Mutating an antibody Fv against a Shewanella PhoE-like phosphatase

The site on this broad specificity phosphatase, a PhoE-like protein from Shewanella, posed a mixed chemical problem. An exposed helix and its neighboring loops and strands offered carboxylates beside small hydrophobic patches, so a binder had to cover the patches without stranding the charges. Nothing was tested at the bench; all structures and effects on binding were computed.

Target sequence: MKITIKTLFVFAIIMLNGNALSAAEQATLNETKSKTIIVVRHAEKHNDGTRDPALSKKGTIRATALINVLPKLPLSQAIASNYQRTQLTLKPIADANNISIDIVGTADGLQEHITQIVELVNSSDGNSIVAGHSNTVPLIISALGGPKITPLTESDYGDLYLLSVKVTGEVSLEKHHFGK

Starting Fv: VH: EVQLVESGPALVKPTQTLTLTCSFSGFSLSTSGMGVSWIRQPPGKALEWLALILRRFGGDYITYSSSLKTRLTISKDTSKSQVVLTMTNMDPVDTATYYCARISGTRKHPSFAFDLWGRGTLVTVSS VL: QPVLTQPPSASGTPGQRVTISCSGSSSDIGLGSISWYQQVPGTAPKLLIYGSNKRPSGVPDRFSGSKSATSASLAISGLQSEDEADYYCAAGELRYLGRWVFGGGTKLTVL

Folding the sequences together gives this model.
């Protein structure tokens, strides 16, 4: 399939012997520009029988470890659900980036929850981090244009999904780990 | 007042290239989350989405209908507040009213929709 | 090629509630950006519902929307004679640089 030169331009000032970039060079530059979206499941919660428990001690340690995995990635947006475990998972890295956490509720159902998260991610030109749940993380990744991933089990807390979205619309996925 | 107005030929012969211009006012395509889309409607038939150009990432993002992408080109001139659609190899089945519409989504209102439409321009493709 | 299926017609009497459906795949509907448009014959379409269930300013609250995994619905309560029009659903892919598709349209008759 041939690449057509109909991609949007993102201008960077580049000096090439006093000549402006050609249309082909500008299209190539636009294709290499990308946006990063991090998707994680919430860290370990208390097992205290309540409806909306906070993080366990292990979960709190894991949430802090998230900072260390992403030390050089500037984040402009953090998104969590209405459950505090997702919010508490993001709080250390959100504080480290001086950003607030946007909360997307579940009252309108699963599909609308995913839709609202993804639309909010897409509304930012910067990098985003999203904390979800074992059943929502795969749906969020798919809705962003990522591949189908293996369903998360109840013991899977340290998986970190890094999506790179190019200006061409191309999406790639890397799987990493945070915490022990 | 926010407005969009379509202009172009009323009659095109088969195999010719159609060029349509959307002239708009009251908003800017330099604003992130703002764009213009083309939608057509054959007489008595359903709406069909054709293309959009959207300001994002400090640049312009273009998406085409998968069935028509080889025939379509969309571009903009921000200084003239215009968006141009070209469609090659016109055929009588392409006879339709062609609309341009604003597509918008912002951080405060992130759901994209076609929130403002031009009045449309009828293009007839006939020998 | 995505397809959104609407009933070709619907009808009701003044004061009734009418629901117009829009069916498609879970990727097109459940995980799509859903909007609804009213088109009075001879005029351009007008946005009624965006984000599956939100009304723009100026649209009466008797218009409402919802979605599930494979279906979206437009509901019109307190049906009025001026509601006689064609109604289209649209779905936008949520992925970056996503495509759009319209349903086939529903002609609503007020009896």
């Amino acid at each position: 399939m041939k690449i057509t030169i109909k991609t949007l331009f993102v201008f960077a000032i580049i000096m090439l012997n006093g000549n402006a970039l050609s249309a082909a060079e500008q299209a190539t530059l636009n294709e290499t520009k990308s946006k990063t979206i991090i998707v994680v499941r919430h860290a370990e919660k208390h097992n205290d029988g309540t409806r909306d428990p906070a993080l366990s001690k292990k979960g709190t340690i894991r949430a802090t470890a998230l900072i260390n995995v992403l030390p050089k990635l500037p984040l402009s947006q953090a998104i969590a659900s209405n459950y505090q475990r997702t919010q508490l998972t993001l709080k250390p890295i959100a504080d480290a980036n001086n950003i607030s956490i946007d909360i997307v509720g579940t009252a309108d159902g699963l599909q609308e929850h995913i839709t609202q998260i993804v639309e909010l991610v897409n509304s930012s030109d910067g990098n985003s981090i999203v904390a979800g749940h074992s059943n929502t993380v795969p749906l969020i990744i798919s809705a962003l244009g990522g591949p189908k991933i293996t369903p998360l089990t109840e013991s899977d807390y340290g998986d970190l999904y890094l999506l790179s979205v190019k200006v061409t619309g191309e999406v790639s996925l890397e799987k990493h780990h945070f915490g022990k | 007042e926010v407005q969009l107005v379509e202009s172009g030929p009323a009659l095109v012969k088969p195999t010719q290239t159609l060029t349509l211009t959307c002239s708009f006012s009251g908003f800017s395509l330099s604003t992130s989350g703002m764009g213009v889309s083309w939608i057509r409607q054959p007489p008595g038939k359903a709406l069909e989405w054709l293309a959009l150009i959207l300001r994002r990432f400090g640049g312009d993002y273009i998406t085409y209908s998968s069935s028509l992408k080889t025939r379509l080109t969309i571009s903009k001139d921000t200084s003239k507040s215009q968006v141009v659609l070209t469609m090659t190899n016109m055929d009588p089945v392409d006879t339709a009213t062609y609309y341009c519409a604003r597509i918008s989504g912002t951080r405060k209102h992130p759901s994209f929709a076609f929130d403002l439409w031009g009045r449309g321009t009828l293009v007839t493709v006939s020998s | 090629q995505p397809v959104l299926t609407q009933p070709p017609s619907a009808s009701g009497t003044p004061g009734q509630r009418v629901t117009i459906s829009c069916s498609g795949s879970s990727s097109d509907i459940g995980l799509g950006s859903i909007s609804w448009y009213q088109q009075v014959p001879g005029t351009a379409p007008k946005l009624l519902i965006y984000g599956s269930n939100k009304r723009p300013s100026g649209v009466p609250d008797r218009f409402s929307g919802s979605k599930s995994a494979t279906s979206a619905s437009l509901a019109i309560s307190g049906l009025q004679s001026e509601d006689e029009a064609d109604y289209y659903c649209a779905a936008g892919e949520l992925r970056y640089l996503g495509r759009w598709v319209f349903g086939g349209g529903t002609k609503l008759t007020v009896l």

H: and L: mark the binder's heavy and light chains, and unprefixed residues belong to the target. Numbering is sequential along each chain. Each variant was built on and compared with the template, the best design up to that point.

1. With H:F57L and L:G32S introduced, the predicted verdict for binding was improvement. In CDR-H2, leucine kept the ring's contacts with S34, K35, D125 and V167, and its backbone hydrogen bond to D125, so aromaticity appeared unnecessary. In CDR-L1, serine only grazed T115, as glycine had, while framework L:A69 gained contact with Q111. Neither mutation could be credited alone, and the pair became the template.

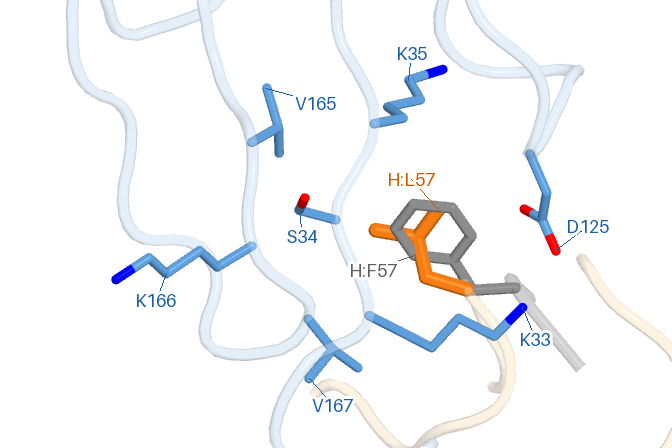
H:F57L near K35, D125 and V167, with the old side chain gray, the new one orange and target residues blue. Here and below, any dashes link polar atoms that lie close in one sampled model; the text follows the consensus of the predictions, so the two can differ.

2. Our model estimated that L:N53K left binding about unchanged. In CDR-L2, asparagine had scarcely reached D108, whereas the longer, cationic lysine formed a salt bridge with it. L:R95 meanwhile lost contact with G145. An exposed ion pair may do little more than repay its desolvation, and the template stayed.

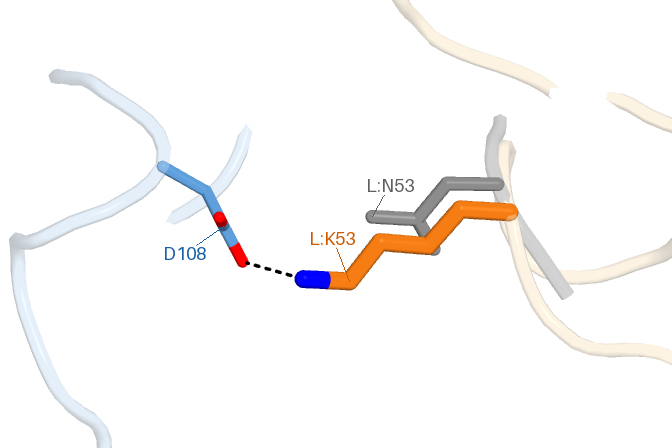
L:N53K beside D108.

3. Modeling suggested that, upon H:R56N, H:G58S, H:P110R and L:L94N, the binder lost much of its affinity. No reliable placement emerged. In the template, H:R56 had paired with D125, H:G58 had brushed it, H:P110 had rested on E119, and L:L94 had covered T115, V118 and E119. Removing a charge partner and making a hydrophobic contact polar were both plausible costs.

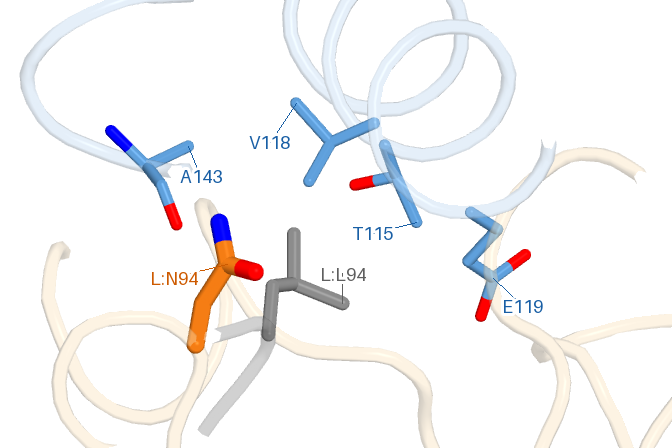
L:L94N near T115, V118 and E119, with the variant laid onto the template's pose.

4. For H:R56S with L:S32N, the model expected binding to fall steeply, and the complex was left uncertain. Serine was uncharged and probably too short to replace arginine's salt bridge to D125 or its hydrogen bond to the N122 backbone. L:S32 had been marginal at T115, though asparagine could have crowded it.

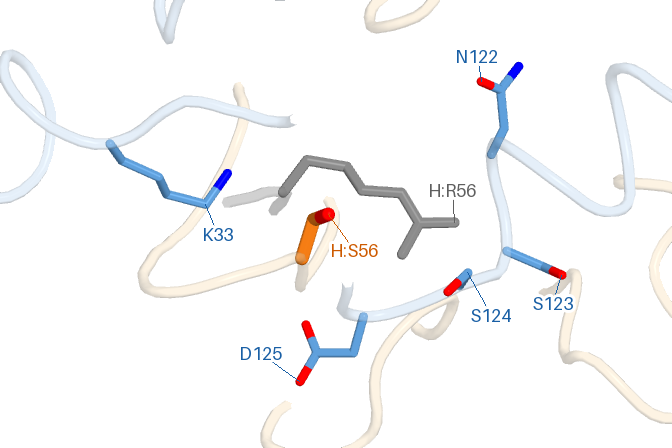
H:R56S near N122, S123 and D125.

5. Checked in silico, H:L57F, L:G30Y, L:R95G and L:L97G looked like a major downgrade, without a dependable pose. Phenylalanine had been accommodated at the start, making the others likelier causes. Tyrosine could have disturbed the L:G30 backbone hydrogen bond to T115, while the glycines stripped CDR-L3 of side chains that had reached G145, T168 and G169.

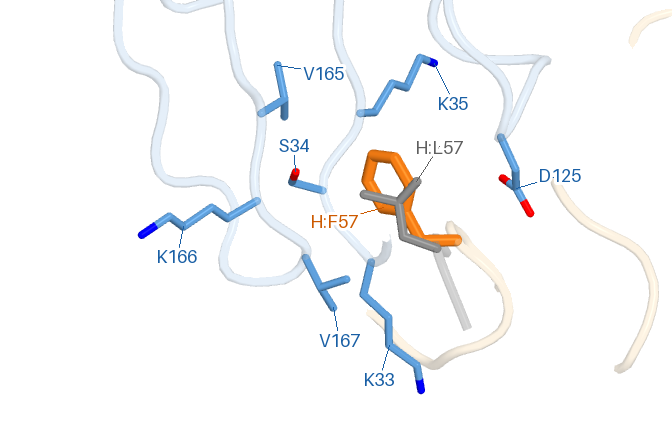
H:L57F near K35, D125 and V167.

6. With H:G105M, the predicted verdict was essentially no change. This CDR-H3 glycine had made no steady target contact, and methionine only skimmed N122, while L:R95 lost its hydrogen bond to the G169 backbone. There seemed to be room for a side chain but little reward, so the template stayed.

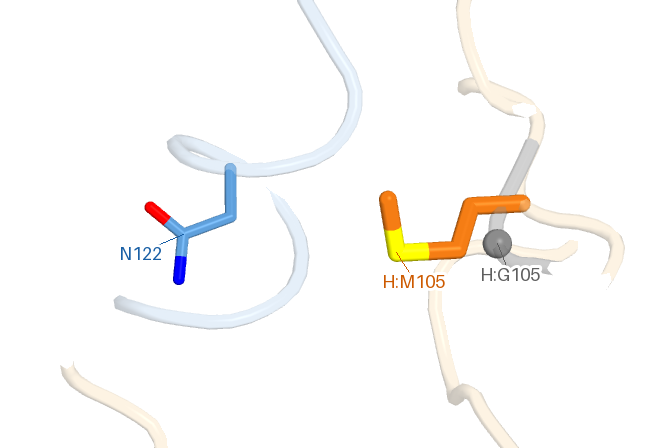
H:G105M beside N122.

7. Our model estimated that H:R107D with L:L31E greatly diminished binding. The Fv could not be placed with confidence. H:R107 in CDR-H3 had hydrogen-bonded to Q77, and L:L31 in CDR-L1 had lain against Q111 and I114. Both mutations brought carboxylates toward an already acidic surface, which probably suited neither spot.

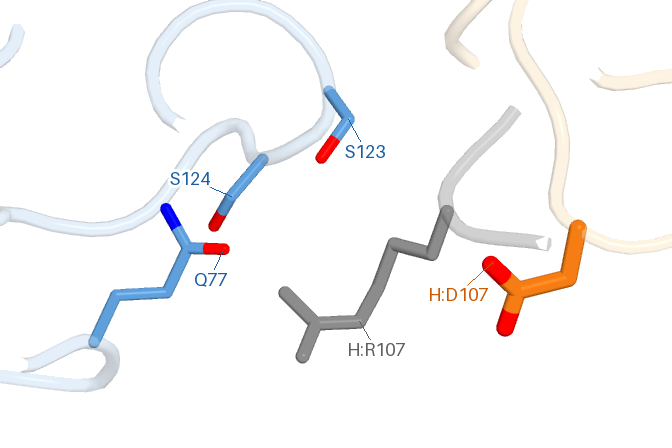
H:R107D near Q77, with the variant laid onto the template's pose.

8. Modeling suggested that, upon H:G105M, L:I34V, L:N53K and L:G92A, the binder gained affinity. Methionine now settled against N122 and S123, and lysine again paired with D108. H:Y61 gained contact with G169, and L:L94 and L:R95 with A143, although H:R56 and L:L94 lost their hydrogen bonds to N122, and L:L94 left E119. The methionine and lysine had each been neutral alone, so the gain may have needed their combination, or loop adjustments from L:V34 and L:A92, which made no steady target contact. All four entered the template.

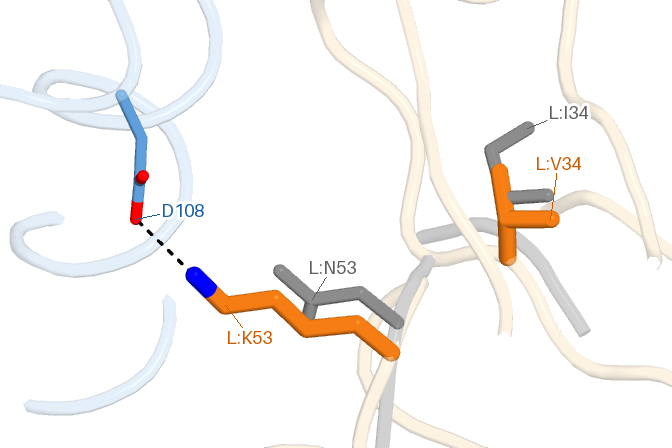
L:N53K and L:I34V, shown with D108.

9. For H:S111R with L:S33H, the model expected binding to drop sharply, and it found no convincing pose. The serines, in CDR-H3 and CDR-L1, had both hydrogen-bonded to E119. Arginine and histidine can partner a glutamate, but this space probably called for small hydroxyl donors.

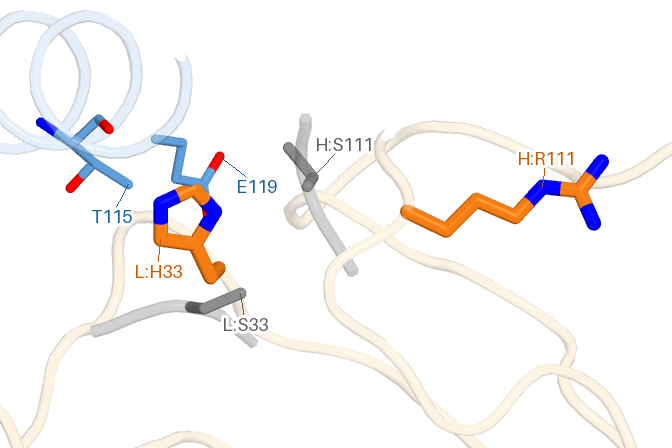
L:S33H and H:S111R near T115 and E119, with the variant laid onto the template's pose.

10. In silico, H:R56K, H:Y61R, H:T106A and L:L31F looked like a large downgrade. Lysine gained bonds to D125 and the N122 backbone, and phenylalanine extended the leucine's contacts to L139 and A143. However, arginine gave up the tyrosine's close fit against T168 and G169, and H:P110, H:S111 and L:G30 lost their hold on E119 and T115. Alanine grazed S123 as threonine had. The local gains apparently came at the expense of the grip on the helix.

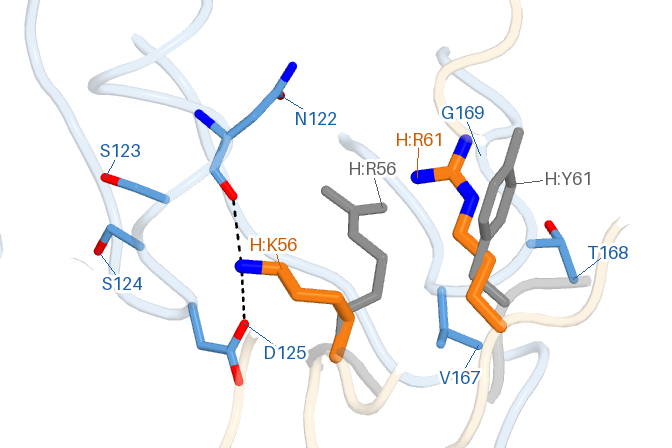
H:R56K and H:Y61R near N122, D125, T168 and G169.

11. With H:R56K and L:L31R, the predicted verdict was severe impairment. The template's H:R56 had merely sat near the like-charged K35, whereas lysine again bonded to D125 and N122. The new arginine abandoned Q111 and I114 and only brushed S142 and A143, while framework L:K67 lost its salt bridge to E112. Uncovering hydrophobic I114 was a plausible cost, though it was not isolated.

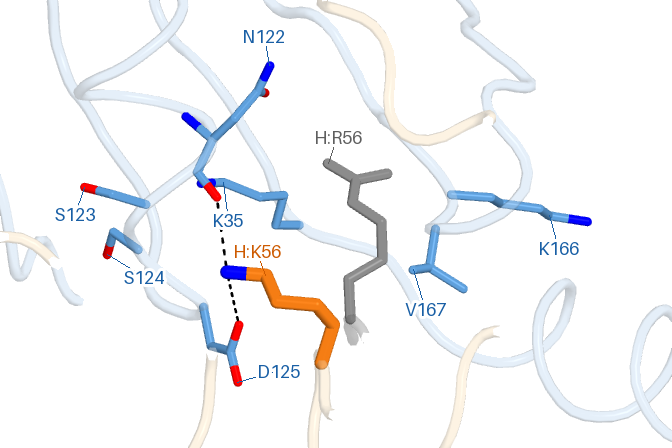
H:R56K near K35, N122 and D125.

12. Our model estimated that H:S104G alone greatly weakened binding, leaving the pose unresolved. This serine had made no steady target contact, so the contacts offered no explanation. Glycine may have loosened CDR-H3, which presented H:R107, H:P110 and H:S111.

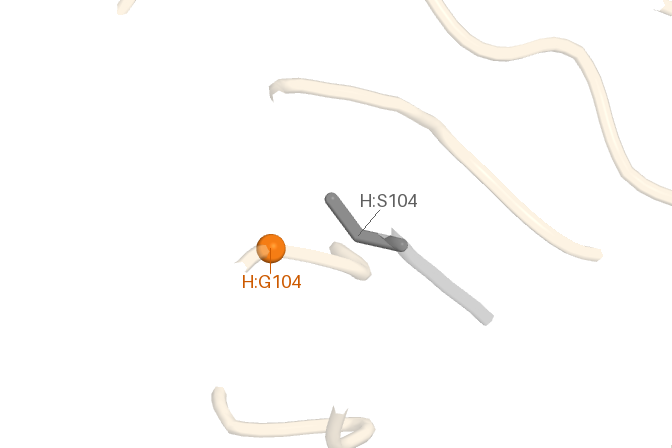
H:S104G, with no target residue close enough to be drawn.

13. Modeling suggested that, upon H:S32R, H:S111N, L:G30P and L:K53R, affinity fell a long way. No trustworthy complex formed. The original residues had bonded to D125, E119, T115 and D108, respectively. Proline lacks an amide hydrogen and restricts the backbone, so it plausibly disrupted the T115 bond, but losing either serine could also have mattered.

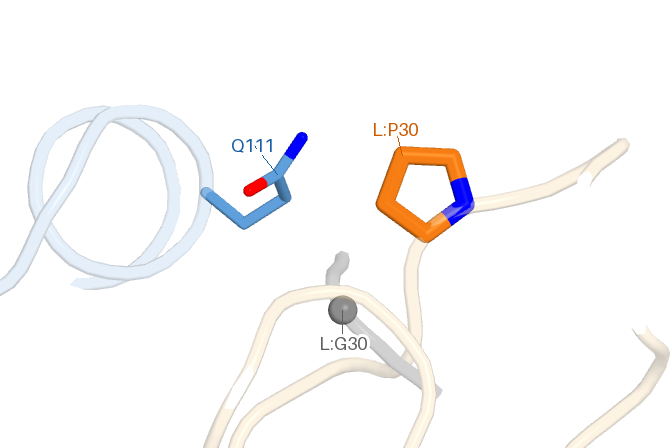
L:G30P near Q111, with the variant laid onto the template's pose.

14. For H:R107P, the model expected a large fall in binding and gave no secure placement. Arginine had by now both hydrogen-bonded to Q77 and formed a salt bridge with D102. Proline could do neither and may also have bent CDR-H3. Together with the aspartate in variant 7, this pointed to a need for a long, cationic donor.

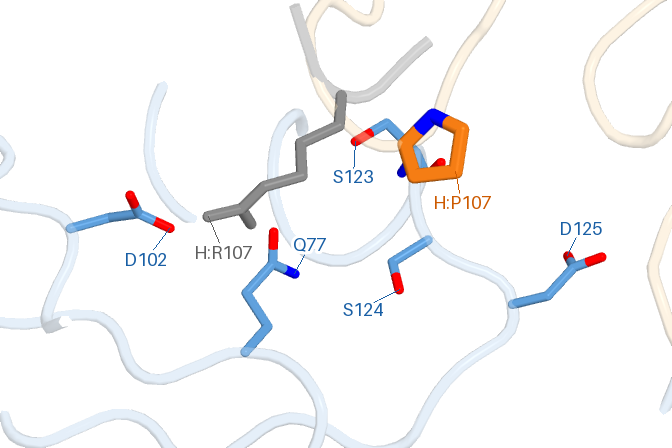
H:R107P near Q77 and D102, with the variant laid onto the template's pose.

15. Checked computationally, H:Y61H with H:P110F looked like a substantial downgrade. The pose shifted, with phenylalanine lying against V104, Q116 and L120 where proline had rested on E119. Histidine lost the tyrosine's contacts with T168 and G169, and H:S32 and H:L57 lost their hydrogen bonds to D125, although H:R56 regained N122. The phenyl ring may have levered the Fv out of register.

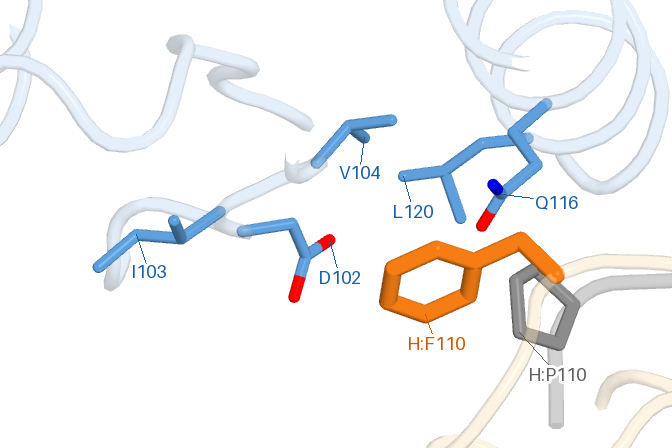
H:P110F near V104, Q116 and L120, with the template binder laid onto the variant's pose.

16. With L:W100A, the predicted verdict was improvement. Neither residue at this CDR-L3 position made steady target contact, but L:R95 gained a hydrogen bond to the S142 backbone and contact with G145. Removing the indole probably let the loop settle differently, and the mutation was kept.

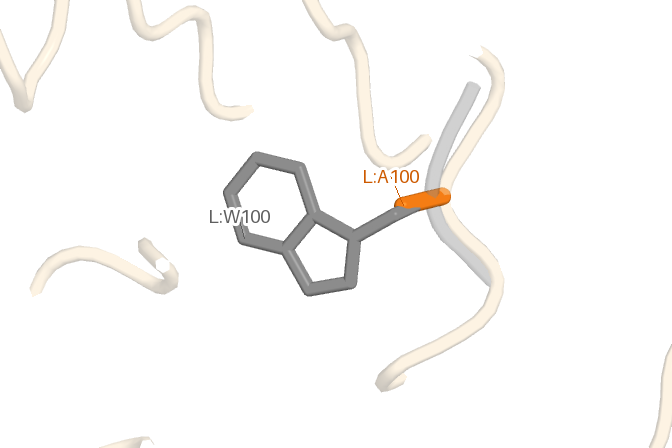
L:W100A, with no target residue close enough to be drawn.

Variant 16 was the best design overall, carrying H:F57L, H:G105M, L:G32S, L:I34V, L:N53K, L:G92A and L:W100A. It was predicted to bind far better than the starting Fv, with a confidently modeled interface.

Final Fv: VH: EVQLVESGPALVKPTQTLTLTCSFSGFSLSTSGMGVSWIRQPPGKALEWLALILRRLGGDYITYSSSLKTRLTISKDTSKSQVVLTMTNMDPVDTATYYCARISMTRKHPSFAFDLWGRGTLVTVSS VL: QPVLTQPPSASGTPGQRVTISCSGSSSDIGLSSVSWYQQVPGTAPKLLIYGSKKRPSGVPDRFSGSKSATSASLAISGLQSEDEADYYCAAAELRYLGRAVFGGGTKLTVL

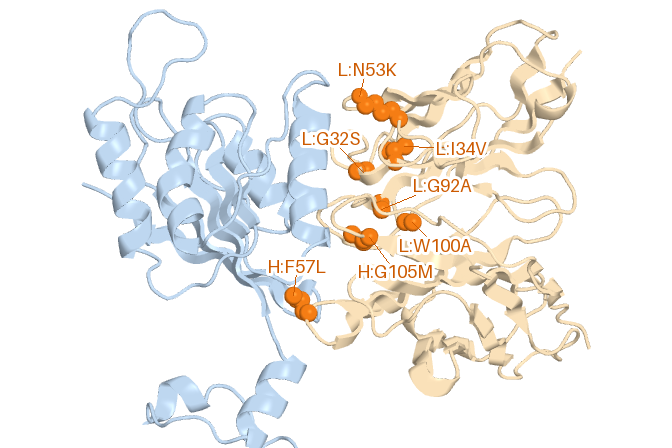
The final complex, with the target pale blue, the binder pale orange and side chains that differ from the start as orange spheres.

The predictions favored a close grip on the helix from Q111 to S123. That meant small hydroxyls at H:S111 and L:S33 for E119, compact H:P110 alongside, glycine at L:G30 by T115, and aliphatic L:L31 and L:L94 over I114 and V118. Around the helix, they favored cations facing acids: H:R107 at D102, L:K67 at E112 and, in combination only, L:K53 at D108. D125 took hydrogen bonds from H:S32 and the H:L57 backbone. Leucine and tyrosine at H:L57 and H:Y61 covered the stretch from K166 to G169, and long, polar L:R95 reached S142 and A143.

The models disfavored bulk around E119, charge at L:L31, and acid or proline at H:R107. Every variant replacing H:R56 also fared badly, though its final contacts did not explain why. Most of these preferences rested on combined mutations. The clearest single results favored keeping H:R107 and H:S104 and trimming L:W100 to alanine, the last two suggesting that loop shape mattered alongside direct contact.